# Designing a minibinder for a Victivallis DUF493 family protein

Target, a DUF493 family protein from Victivallis: MAKQIDPQKQELRFPVDWEFRVIVETAKAEAARPALAAVLEKYEQPPLLHNGLNSSSGRYQTFKAPATLISREMMEALAADLAAVEGVKFVL

Starting binder: HFEELLKKLSDDTKDAVKFAFQELPEMEREIARRSLNSRNPEQIEPQRDLINYFKRRLIKKIKEELQ

Structure prediction before any mutation:
């Protein structure tokens, strides 16, 4: 079966430097930080998370995590593992 | 429209979504600043594509949660 191009699966170019924005519930952020760092280390990225913005209500905050993405498969796997950490609401 | 989608969300979910969408314009501004400074020009278009990719992912995830 020939694979059709899905517009939502547009081709992405690699390698690309990317800074993930991991939006977490503030109440769970300190427990999430080491778990997120472990995910980054699994993919041989710096296990370094930087504080980003806080939501106006204070219920959410962003951790920033730089990575060098070498393939779509790596990007999707890393993003999924980050999103799986308890307290993570969105990964961008 | 985005504002209509927001009206369907609980106050807590609306807060999280608005916060997530604030990150996208900041990412675009960061790329624009790098483009003006001519630093890592080979990264600009791939990074713009990733912004669009993650924006689509975010919208899809929000729609799935609303069901």
């Amino acid at each position: 079966m020939a694979k059709q191009i899905d517009p939502q699966k547009q081709e992405l170019r690699f390698p690309v430097d990317w800074e993930f924005r991991v939006i977490v519930e503030t109440a769970k952020a300190e427990a999430a930080r080491p778990a997120l760092a472990a995910v980054l280390e699994k993919y041989e990225q710096p296990p370094l998370l930087h504080n980003g913005l806080n939501s106006s209500s204070g219920r959410y905050q962003t951790f920033k995590a730089p990575a060098t993405l070498i393939s779509r498969e790596m990007m999707e796997a890393l993003a999924a593992d980050l999103a799986a950490v308890e307290g993570v609401k969105f990964v961008l | 429209h985005f504002e209509e989608l927001l009206k369907k969300l609980s106050d807590d979910t609306k807060d999280a979504v608005k916060f997530a969408f604030q990150e996208l314009p900041e990412m675009e501004r960061e790329i624009a600043r790098r483009s003006l400074n001519s630093r890592n020009p080979e990264q600009i278009e791939p990074q713009r594509d990733l912004i669009n990719y993650f924006k689509r992912r975010l919208i899809k995830k929000i729609k799935e949660e609303l069901q």

All structures and binding outcomes here are computer predictions, not measurements.

## Helix 2 and its neighbors

Q: Binder A20 rests on target F90, and binder Q47 hydrogen-bonds to the backbone of target D17. If I introduce A20E+Q47I, does predicted binding go down?

A: Yes, it drops. E20 meets target I23, F90 and L92, while I47 trades the hydrogen bond for contact with target W18. Either that loss or a charge among nonpolar residues could be responsible.

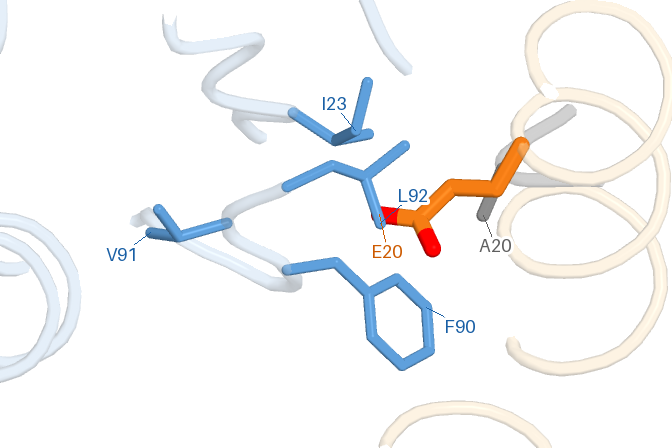
A20E beside target I23, F90, V91 and L92, with the old side chain gray, the new one orange and target residues blue. Each close-up shows one of several predicted models, with close polar atoms joined by dashes; only those that persist from model to model count as bonds in the text.

Q: Binder F19 lies against target I23, L53, N54, S55, Y60, Q61 and T62. Does F19H loosen the predicted hold?

A: No, the hold is about the same. Histidine touches fewer residues but hydrogen-bonds to target T62 and the L53 and S55 backbone, which may compensate. The baseline, the best design so far, keeps F19.

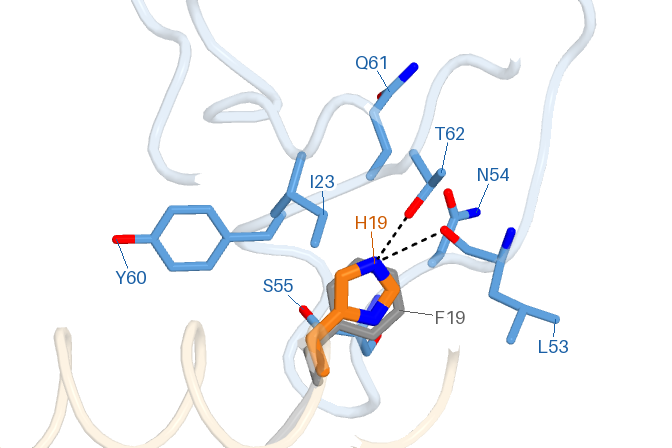
F19H among target I23, L53, N54, S55, Y60, Q61 and T62.

Q: Binder E30 pairs with target R21 near E19, binder Q43 contacts target V16 and hydrogen-bonds to D17's backbone, and binder E65 grazes target K89. Is the E30R+Q43E+E65R variant predicted to hold on as well as before?

A: No, it holds less well. R30 pairs with target E19 but faces positive R21 and K64, R65 touches target F90 near positive K89, and E43 loses contact. Repulsion and the lost backbone bond are both plausible causes.

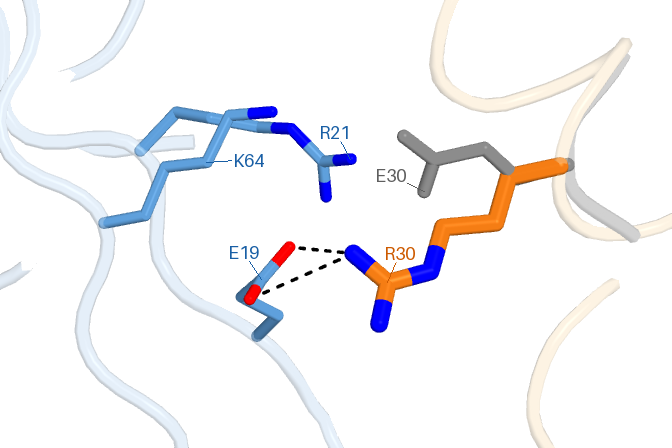
E30R with target E19, R21 and K64.

Q: Binder A16 touches target Y60 and K89. With A16F, does computed binding fall?

A: No, it holds steady. The ring also reaches target I23 and F90, but binder A20 loses F90, so the gain may be offset. The baseline stands.

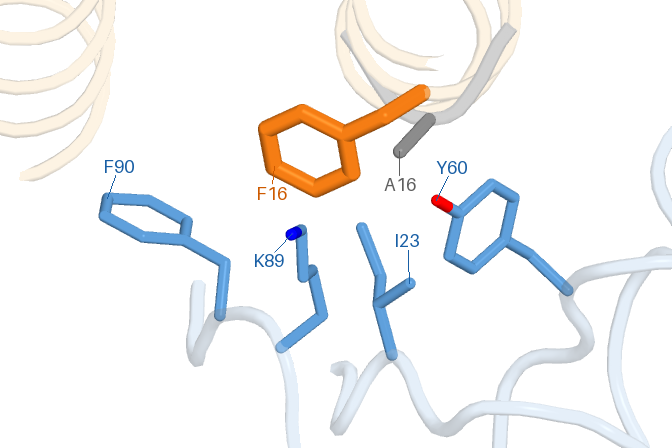
A16F with target I23, Y60, K89 and F90.

## Helix 3 and the surface around target W18

Q: Binder F54 nestles against target W18, F20, M75 and L92. Does F54M reduce the modelled grip?

A: No, the grip is essentially unaffected. Methionine keeps W18 and L92, and binder L50 picks up target M75. A flexible nonpolar chain apparently suffices, though F54 stays.

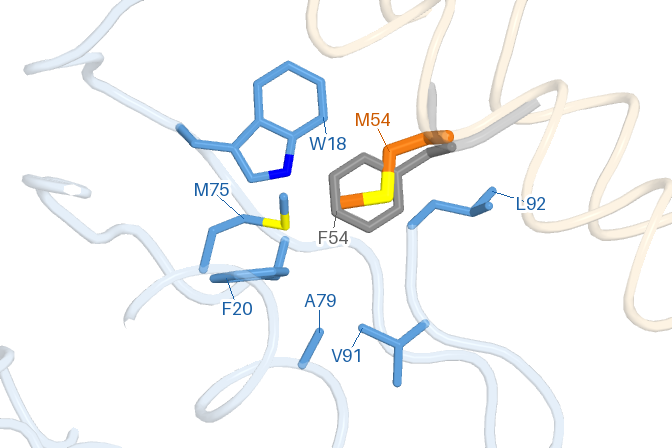
F54M with target W18, F20, M75, A79, V91 and L92.

Q: Binder L50 sits against target L12, V16 and W18. Is the L50Q variant expected to hold on just as well?

A: No, it holds far less well. Glutamine keeps W18 and hydrogen-bonds to target R21, but loses L12 and V16, and the binder shifts position. A polar amide probably suits this greasy patch poorly.

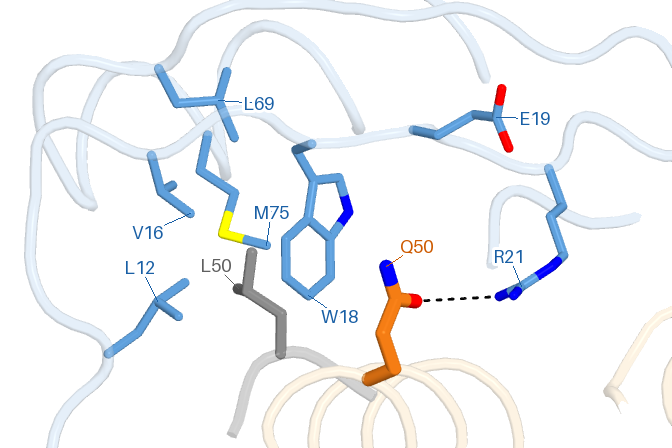
L50Q with target L12, V16, W18, E19, R21, L69 and M75.

Q: If I instead give that leucine a small side chain with L50S, does predicted binding go down?

A: Yes, it drops sharply. Serine touches only target W18. Both polar replacements lose L12 and V16, suggesting that this site needs nonpolar bulk. The baseline keeps L50.

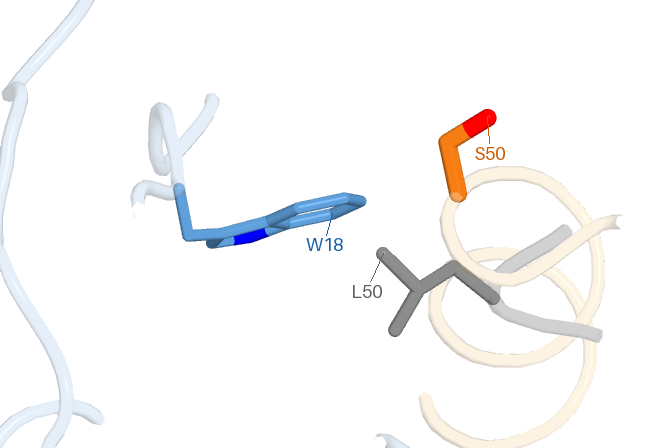
L50S beside target W18, with the old binder laid onto the new pose.

## The flanks of both helices

Q: Binder E30 forms its salt bridge with target R21, and binder R56 hydrogen-bonds to target Q10. Does E30K+R56E weaken the predicted hold?

A: No, it hardly changes, so the baseline stays. K30 pairs with target E19 while facing R21, and E56 has no lasting contact. With opposite target charges side by side, position 30 may find a partner either way.

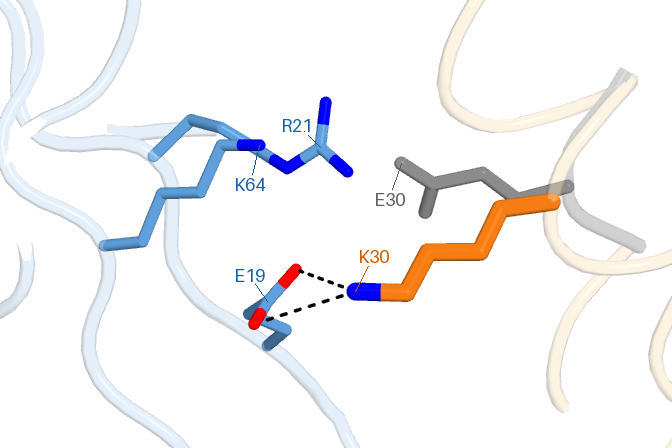
E30K with target E19, R21 and K64.

Q: Binder E26 has no stable contact with the target. Does the E26L variant hold on as well in the prediction?

A: Yes, and even better, so it becomes the baseline. Leucine only brushes target L53, and binder E23 loses its salt bridge to target R21. Removing a charge near nonpolar L53 may help, but the contacts explain little.

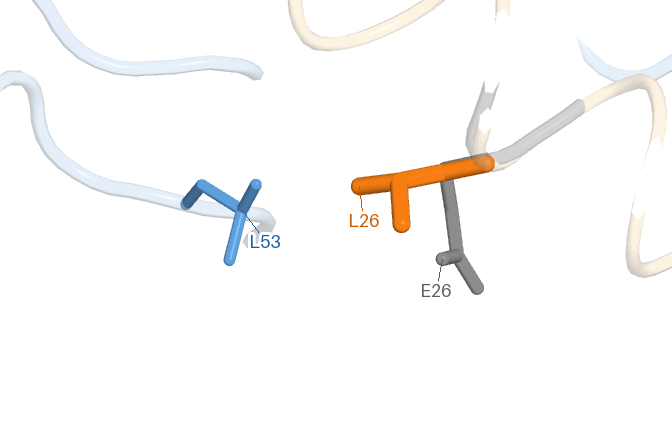
E26L beside target L53.

Q: Binder K60 also lacks a regular partner. If I introduce K60R, does computed binding decline?

A: No, it stays level. Arginine keeps the charge and finds no partner either, though binder R57 gains a hydrogen bond to target V91's backbone. K60 remains.

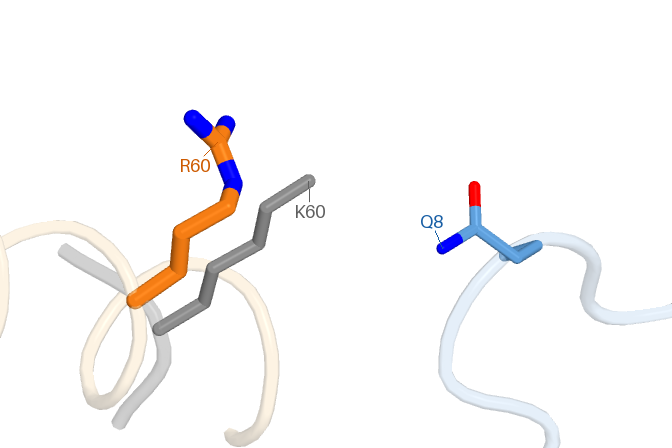
K60R near target Q8.

Q: Binder M27 leans on target W18 and R21. Does M27V reduce the expected hold?

A: Yes, the hold is reduced, and M27 stays. Valine touches the same residues, but binder E23 loses target L92 and binder F54 loses target M75. The shorter, branched side chain may fit less snugly and is less at home in a helix.

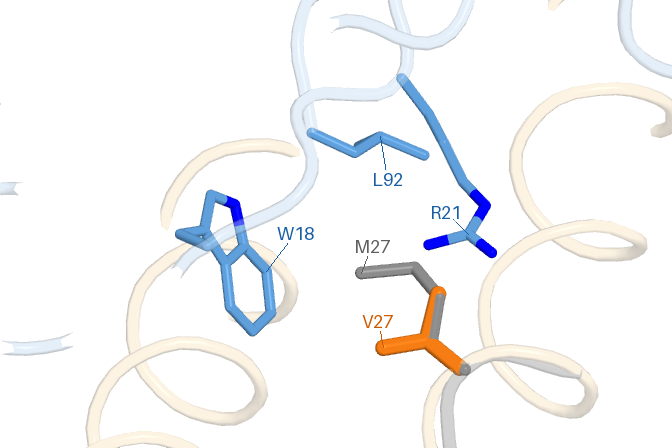
M27V with target W18, R21 and L92.

## Target R13 and the surrounding contacts

Q: Binder D49 pairs with target R13 and has a backbone hydrogen bond with Q10, while binder E30 pairs with target R21. Is the E30K+D49K variant predicted to hold on as well as before?

A: Yes, about as well. K30 again switches to target E19, K49 merely skims target E11 and L12, and binder E23 regains its salt bridge with R21. These charge pairs seem exchangeable, and the baseline is unchanged.

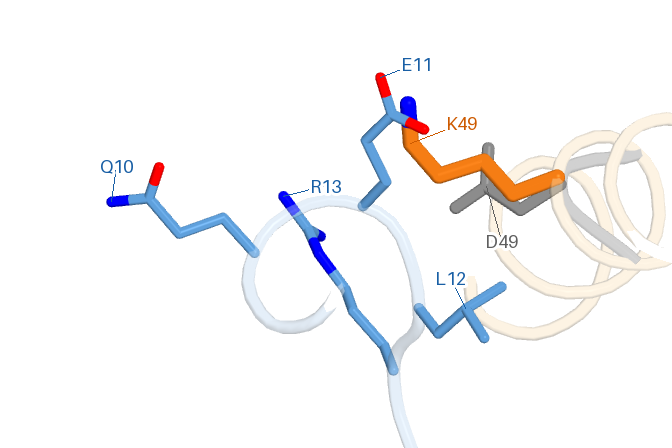
D49K with target Q10, E11, L12 and R13.

Q: Binder P46 touches target R13 and V16, and binder N52 grazes target Q10. With P46R+N52K, does predicted binding go down?

A: No, it goes up, and both mutations join the baseline. R46 keeps those contacts and hydrogen-bonds to target P15's backbone, despite R13's like charge, while K52 still only grazes Q10. The new bond or the removal of a helix proline could help, but neither mutation is tested alone.

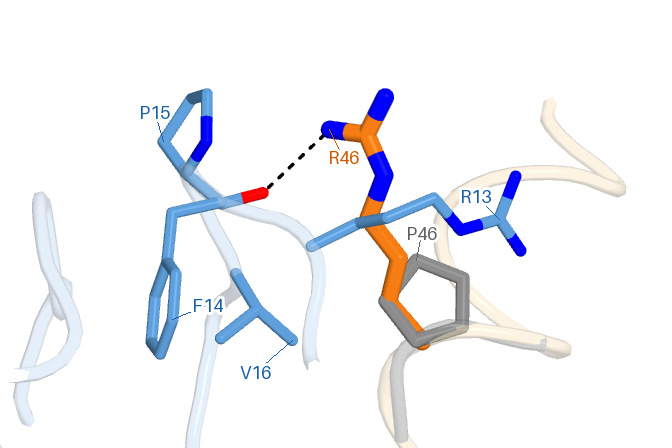
P46R with target R13, F14, P15 and V16.

Q: Binder D12 pairs with target R59 and has a backbone bond with Y60, binder R46 contacts target R13, P15 and V16, and binder L58 covers target F90 and L92. Does D12T+R46I+L58M loosen the modelled hold?

A: No, it is much the same, and the baseline stands. The R59 salt bridge and P15 bond disappear, but T12 keeps its backbone bond, and I46 and M58 preserve the packing. Arginine therefore seems dispensable at 46, although new bonds from binder R57 and K61 to the target backbone may mask a cost.

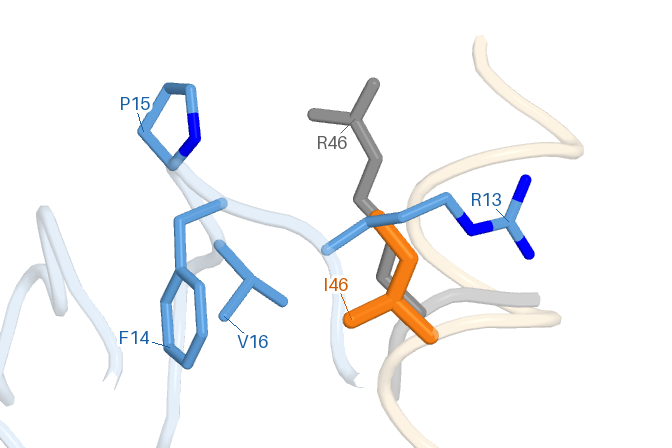
R46I with target R13, F14, P15 and V16.

## Along the length of helix 2

Q: Binder A20 rests on target F90, binder R34 has no consistent contact, and binder R57 lightly touches target A79 and V91. Is the A20R+R34K+R57I variant expected to hold on as well?

A: No, it holds far less well. R20 and I57 lack steady contacts, K34 pairs with target E19 near positive R21 and K64, and binder D12 and D15 lose their bonds to target R59 and S57. A long, charged residue may not fit at 20, but the blame cannot be separated.

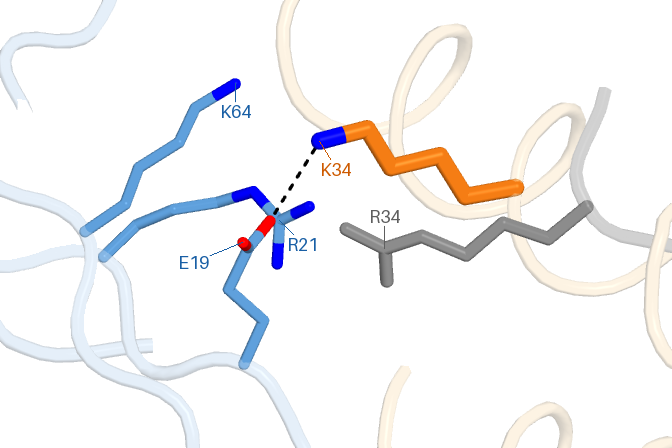
R34K with target E19, R21 and K64, with the old binder laid onto the new pose.

Q: Binder E23 hydrogen-bonds to target T62, binder L26 touches target L53, and binder D49 has a backbone bond with target Q10. If I introduce E23R+L26K+D49E, does computed binding fall?

A: Yes, it drops, so the baseline stays. R23 leaves T62 for target L92, K26 still touches L53, and E49 contacts target E11 and pairs with R13. Losing the T62 bond or putting a charge back at 26 may be the cost.

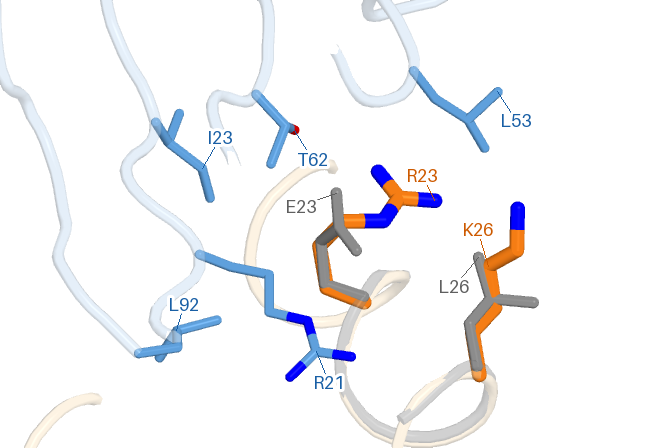
E23R and L26K with target R21, I23, L53, T62 and L92.

Q: Binder D15 hydrogen-bonds to target S57 and touches Y60, while binder L24 and I62 currently make no steady contact. Does D15E+L24I+I62V reduce the predicted hold?

A: No, the hold becomes firmer, and all three enter the baseline. The longer E15 keeps its contacts and adds a hydrogen bond to target S55 and a salt bridge with R59. I24 and V62 stay out of contact, making E15 the likeliest contributor, though it is not tested alone.

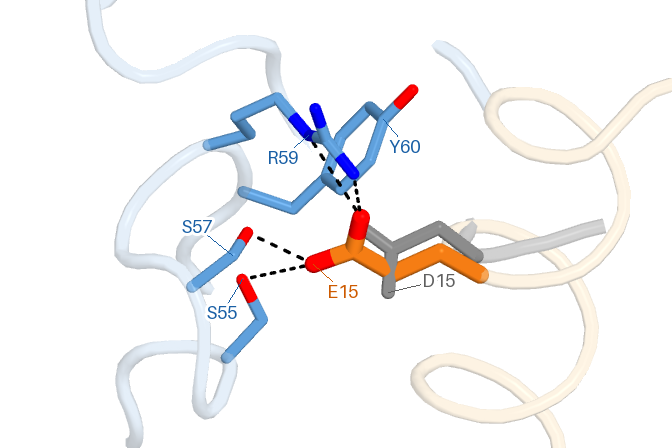
D15E with target S55, S57, R59 and Y60.

## What this target wants

The best design carries D15E+L24I+E26L+P46R+N52K+I62V and is predicted to bind far better than the start, with a confidently modelled interface.

Final binder: HFEELLKKLSDDTKEAVKFAFQEIPLMEREIARRSLNSRNPEQIERQRDLIKYFKRRLIKKVKEELQ

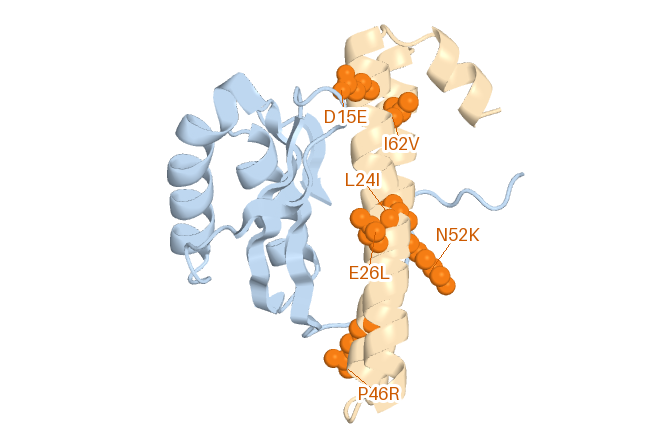
The final complex, with the target pale blue, the binder pale orange and side chains that differ from the start as orange spheres.

The predictions favor a nonpolar core: binder L50 against target L12, V16 and W18, with M27 and F54 also on W18 and L58 on target F90 and L92. Methionine is tolerated at 54. Binder 19 accepts phenylalanine or histidine by target L53, and leucine is favored over glutamate at binder 26.

Around that core, the favored design places binder D12 and E15 by the target's S55–R59 loop, E23 on target T62, and Q43, R46 and Q47 along the target backbone from F14 to D17. Binder 30 appears to accept either charge.

The predictions argue most clearly against polar residues at binder 50, and also against valine at 27. Charged residues at 20, arginine at 23 and giving up the bonds from 43 or 47 deserve caution, though that evidence comes only from combined mutations.